Exploring a nanobody interface on a Gallibacterium protein

The starting design is a 124-residue nanobody that sits across a helix and a neighbouring loop of its target, a polymerase beta nucleotidyltransferase domain-containing protein from Gallibacterium. Every structure and binding effect here is computed, not measured.

Target: MCKLDIQPQHFEIVKQILRTYLPDYEVRAFGSRVKQTATTFSDLDLAVMSEKALSLRQLCEVEQAFSDSDLPWKVDVVDWATTTPAFQAIIMQKSIVIQQKPA

Starting design: EVQLVESGGGVVQPGRSLRLSCAASGFILIFIRMHWVRQAPGKGLEWIGNIDFFRDTDYNPSLKSLVTISRDDSTNTLYLQMNSLRAEDTAIYYCARTKKYFIGGGVTFTLAYWGKGTLVTVSS

Numbering runs sequentially along each chain. The binder's I28 and F31 (CDR1) and F53 and F54 (CDR2) cover the target helix from Q9 to Y21. On the target loop, binder R33 (CDR1) and R97 (CDR3) form salt bridges with D70 and D68 respectively, while more of CDR3 lies along F66 to K74. Each mutant is built on and compared with the baseline, the best design so far.

Q: Does predicted binding survive F to T at position 31 and F to L at position 53 intact?

A: No, it weakens, and the baseline stays. T31 meets target T20 and Y21 but loses Q16 and I17, L53 loses target E12, and neighbouring F54 leaves target Q9. The smaller side chains seem to cover the helix less well.

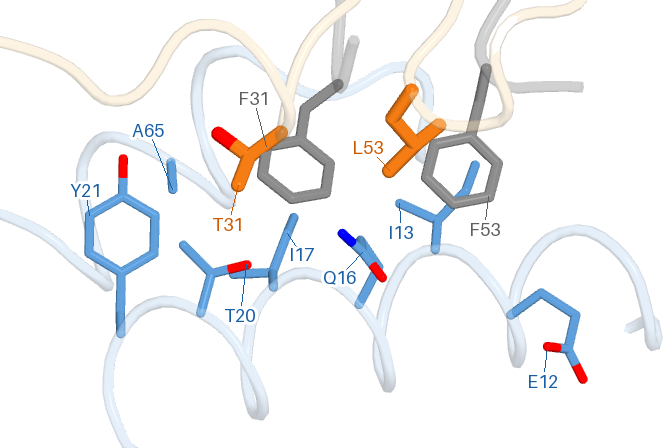
F to T at 31 and F to L at 53, old side chains gray and new orange, with target residues including E12, Q16 and T20 in blue. Throughout, dashed lines are the polar contacts of just the one model drawn; the text goes by what most predictions agree on, which may be fewer bonds.

Q: How do F to W at position 31 and F to L at position 102 alter recognition of the target?

A: Predicted recognition worsens, so neither is kept. F31 lies against target Q16, I17 and T20, and F102 against target P72, W73 and K74. The mutant cannot be placed reliably, leaving the cause open.

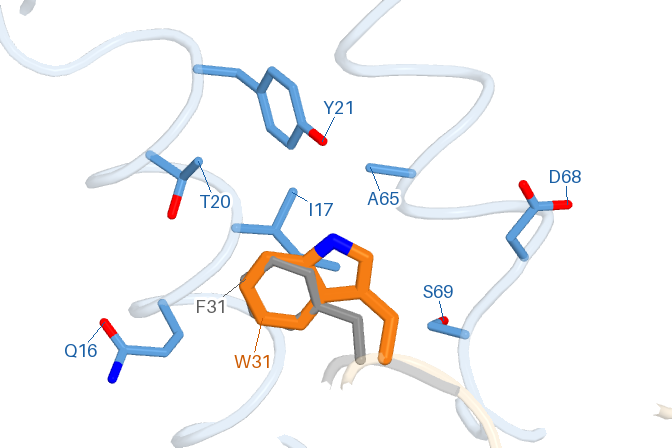
F to W at 31, with target Q16, I17, T20 and Y21.

Q: Do F to L at position 53 and F to R at position 54 reduce the binder's hold?

A: Yes, the modelled hold is reduced, and both are dropped. Position 53 loses target Q16 and position 54 loses target E12, although I32 gains target S69. Arginine could in principle pair with E12, but reaches only target Q9.

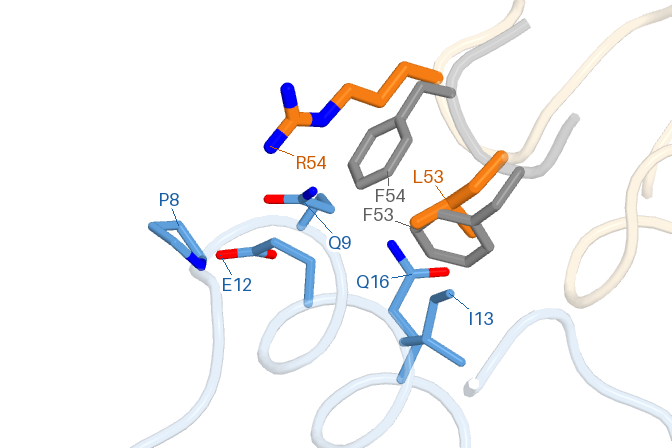
F to L at 53 and F to R at 54, with target Q9, E12, I13 and Q16.

Q: Does computed binding come through R to Y at position 33 and F to Y at position 53 intact?

A: No, it weakens greatly, and the baseline stands. No dependable pose emerges. Tyrosine cannot replace R33's salt bridge to target D70, and at 53 it adds a hydroxyl to a ring facing target E12, I13 and Q16. Either could matter.

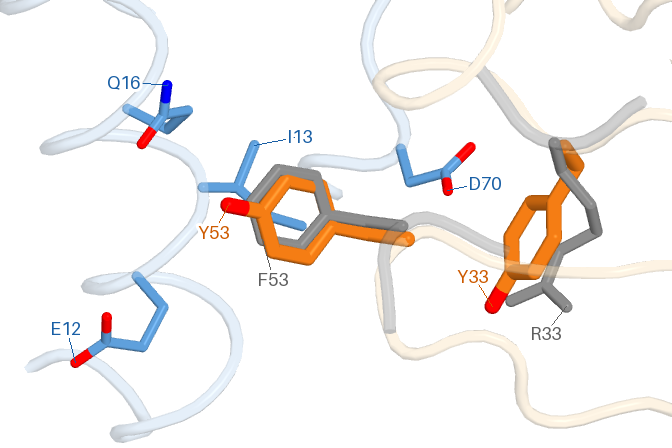
R to Y at 33 and F to Y at 53, with target E12, I13, Q16 and D70.

Q: How do F to L at position 31 and G to L at position 105 affect recognition?

A: Predicted recognition is about unchanged, and neither is adopted. L31 keeps target Q16 and I17 and trades T20 for Y21, suggesting leucine can do similar hydrophobic work. Position 105 still only grazes target F41, and binder D52 comes near the like-charged target D70.

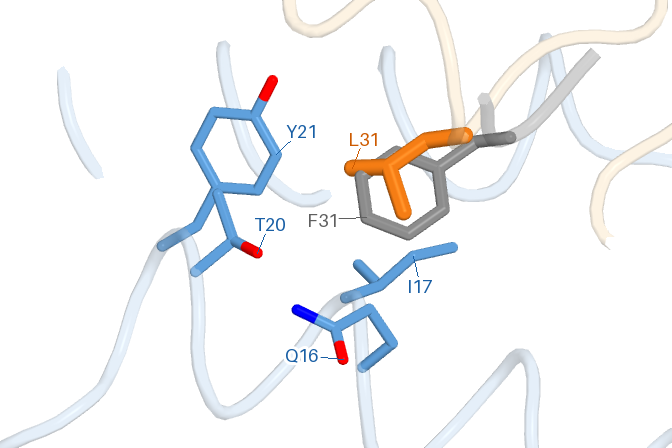
F to L at 31, with target Q16, I17, T20 and Y21.

Q: Do V to P at position 107 and T to I at position 108 loosen the hold?

A: No, the predicted hold becomes firmer, making this the new baseline. P107 keeps target P72 and adds F41, and proline may also stiffen CDR3. Position 108 has no lasting contact before or after. The gain comes despite binder D52 approaching target D70.

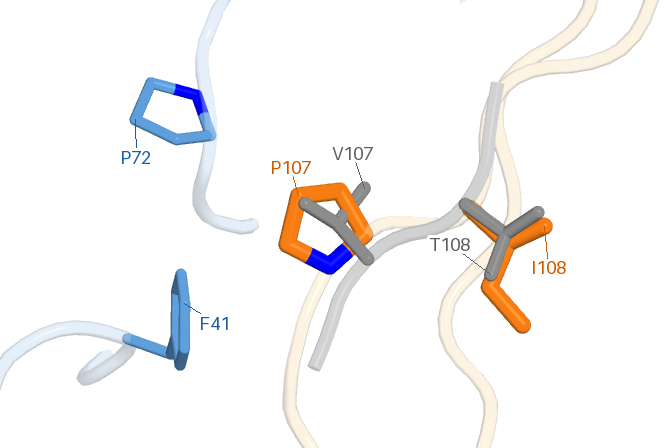
V to P at 107 and T to I at 108, with target F41 and P72.

Q: Does modelled binding survive I to L at position 28 and G to R at position 106?

A: Yes, and it improves, so both carry forward. R106 rests against target F41, which glycine only brushed, while position 28 eases from packing against target Y21 to skimming T20 and Y21. Their contributions cannot be separated here.

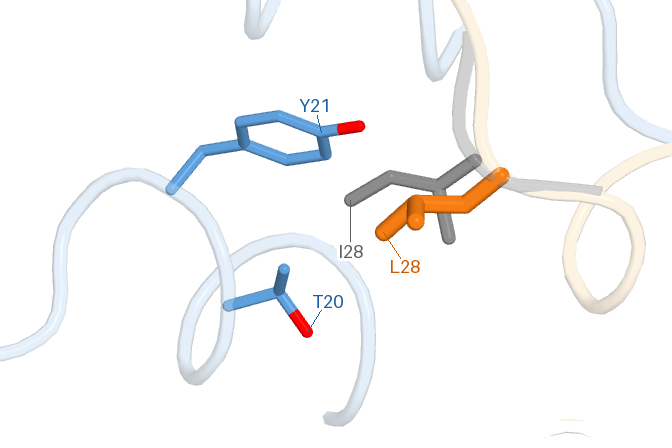
I to L at 28, with target T20 and Y21.

Q: How do L to I at position 29 and T to N at position 98 change recognition?

A: Computed recognition improves, and both join the baseline. Neither new residue contacts the target steadily, and T98's faint touch on target D68 goes, so the effect looks indirect. F31 shifts from target T20 and Y21 to S69 and forms a backbone-to-backbone hydrogen bond with target D70. L28 settles against target Y21, while R33 loses its packing with D70.

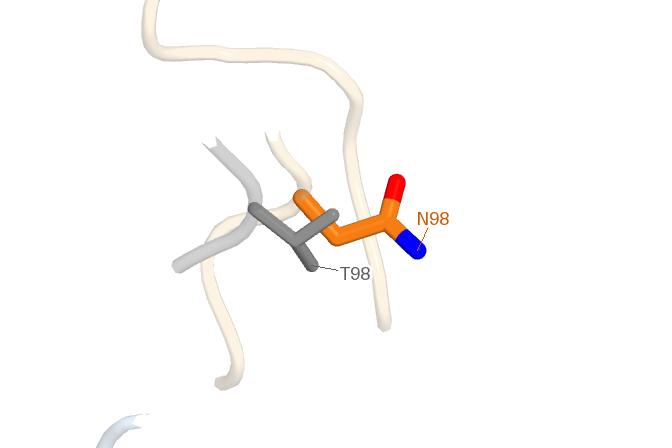
T to N at binder position 98.

Q: Do F to M at position 31 and P to Y at position 107 reduce the hold?

A: Yes, the predicted hold falls sharply, and both are discarded. M31 keeps phenylalanine's contacts. Y107 swaps target F41 for W73, which binder F102 loses, so the bulky ring may be disturbing CDR3, though methionine could contribute.

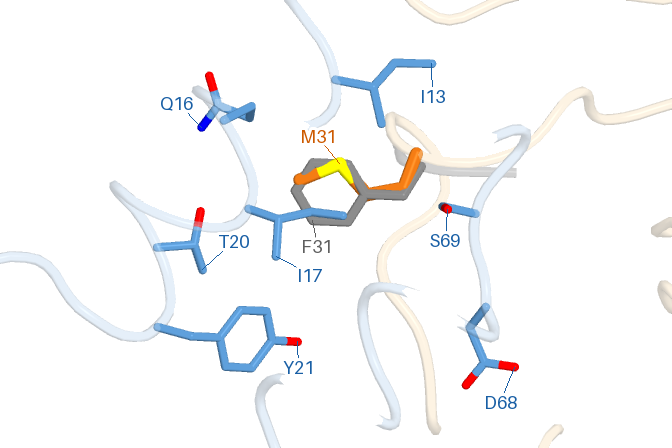
F to M at 31, with target Q16, I17 and S69.

Q: Does predicted binding survive L to I at position 28 and R to F at position 97 intact?

A: No, it is far weaker, and the baseline stays. I28 still meets target Y21, but uncharged F97 loses the salt bridge to target D68 and hardly reaches it, a plausible cause. F31 also loses its backbone bond to target D70, and both F31 and I32 leave target S69.

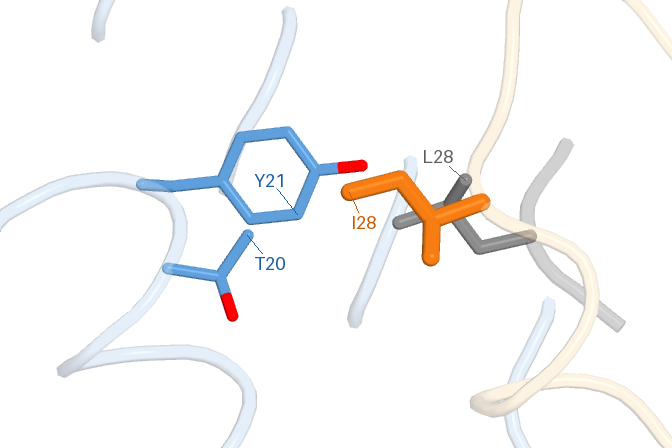
L to I at 28, with target T20 and Y21.

Q: How do G to S at position 105 and R to I at position 106 alter recognition?

A: Modelled recognition is much the same, so the baseline remains. Position 105 still skims target F41, and isoleucine leans on that ring as arginine does. A charge at 106 appears unnecessary.

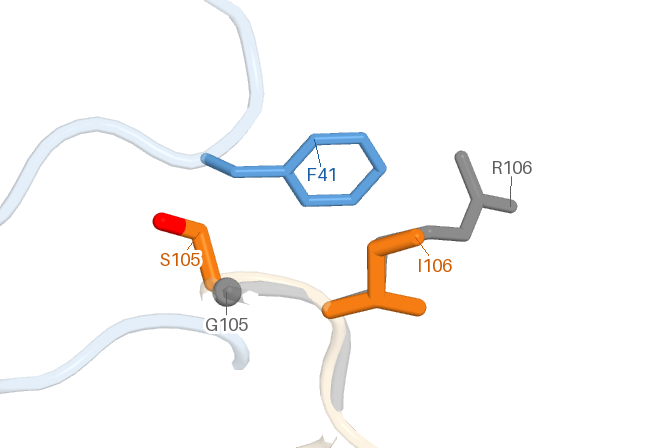
G to S at 105 and R to I at 106, with target F41.

Q: Do F to Y at position 31 and K to L at position 100 weaken the hold?

A: Yes, the computed hold is greatly reduced, and neither is kept. The mutant has no trustworthy pose. K100 hydrogen-bonds to the backbone of target F66, S69 and L71, which leucine's side chain cannot do. Y31 also brings a hydroxyl to the site beside target I17.

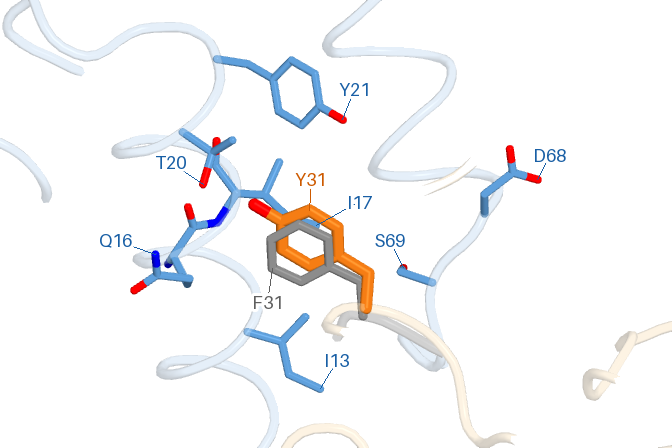
F to Y at 31, laid onto the baseline pose, with target Q16, I17 and S69.

Q: Does modelled binding withstand I to T at position 32 and F to A at position 53?

A: No, it weakens severely, and both are dropped. I32 sits against target D68 and S69, whereas threonine merely brushes D68 and D70. A53 keeps target I13 but loses E12 and Q16, and F54 slides from target E12 to I13. Lost packing is the likely cost.

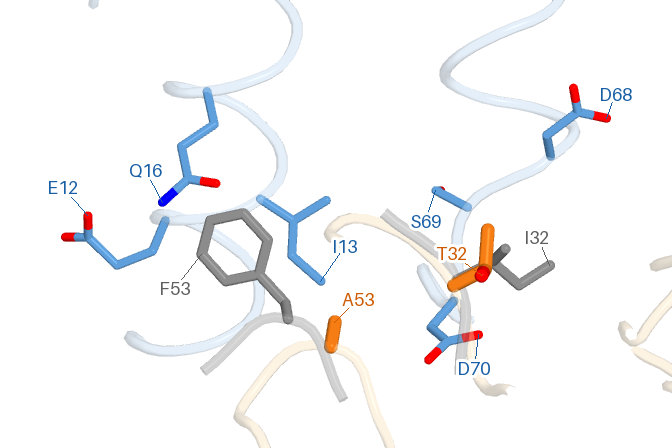
I to T at 32 and F to A at 53, with target E12, I13, Q16, D68 and S69.

Q: How do I to V at position 29 and F to D at position 54 affect recognition?

A: Predicted recognition becomes far worse, and the baseline stands. Position 29 still lacks steady contact. D54 loses target Q9 and E12, perhaps repelled by the glutamate. Elsewhere, L28 leaves target Y21, I32 leaves target D68, and F53 trades target Q16 for Q9.

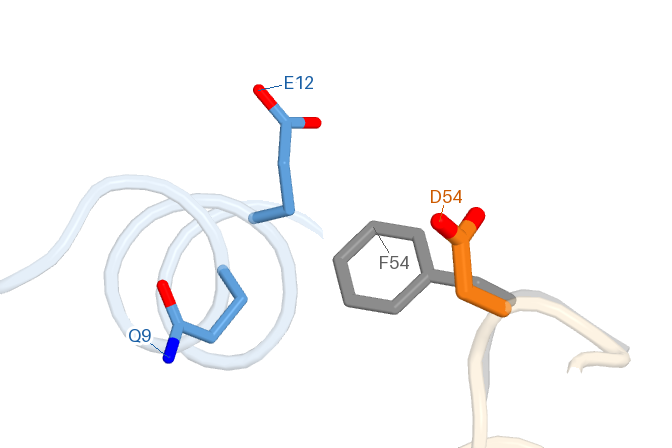
F to D at 54, with target Q9 and E12.

Q: Do R to G at position 106 and P to V at position 107 loosen the hold?

A: No, the predicted hold is essentially unaffected, and the baseline keeps R106 and P107. G106 only grazes target F41, but V107 retains both F41 and P72, and K100 gains a hydrogen bond to target S69. Although both replaced residues arrived in improved mutants, they seem dispensable in this setting.

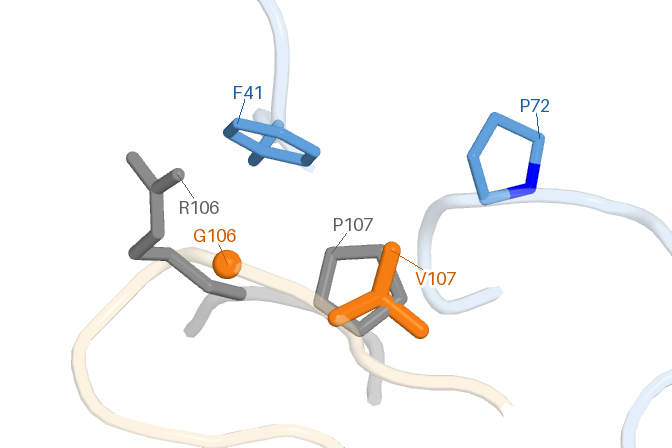
R to G at 106 and P to V at 107, with target F41 and P72.

Q: Does computed binding survive F to Y at position 31 and K to V at position 100 intact?

A: No, it weakens greatly, and the baseline stays. The pose is again too uncertain to read. Valine cannot supply lysine's hydrogen bonds to the target loop, but both mutants at position 100 also carry Y31, so the loss cannot be pinned on one substitution.

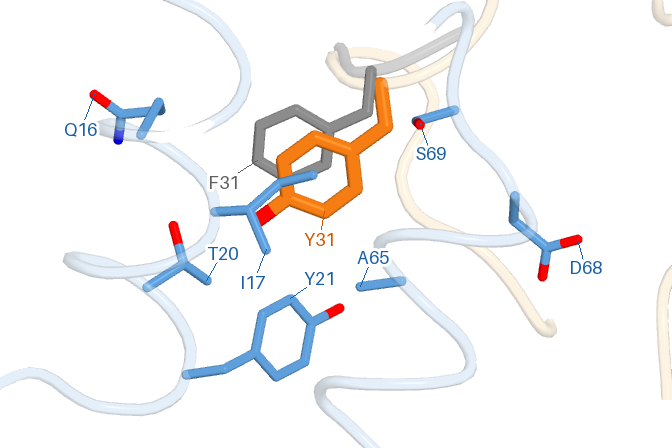
F to Y at 31, laid onto the baseline pose, with target Q16, I17 and S69.

The best design overall carries L28, I29, N98, R106, P107 and I108. It is predicted to bind far better than the start, with moderate confidence in the modelled interface.

Final design: EVQLVESGGGVVQPGRSLRLSCAASGFLIIFIRMHWVRQAPGKGLEWIGNIDFFRDTDYNPSLKSLVTISRDDSTNTLYLQMNSLRAEDTAIYYCARNKKYFIGGRPIFTLAYWGKGTLVTVSS

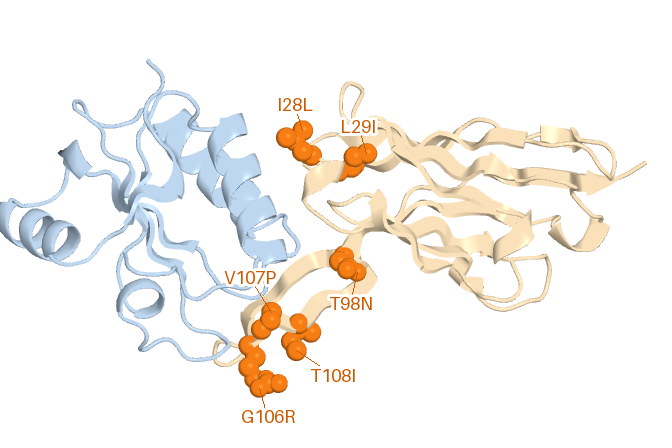
The final complex, target pale blue and binder pale orange, with side chains that differ from the start as orange spheres.

Along the target helix, the predictions favor substantial hydrophobic side chains: phenylalanine at binder positions 31, 53 and 54, and leucine at 28. Leucine also looks tolerable at 31 in the starting design. At the target's acidic loop, they favor binder R97 against D68, R33 against D70 and K100 bonding to the backbone, with nonpolar I32, F102 and F109 packed alongside.

Binder positions 105 to 107, near target F41, are more forgiving, with compact proline or valine suiting 107. Positions without steady contact, such as 29 and 98, can matter too. Since substitutions come in pairs, the warnings are inferences: avoid shrinking the CDR2 rings, placing a charge at 54, putting tyrosine at 31 or 107, or removing the positive charges that face the target loop.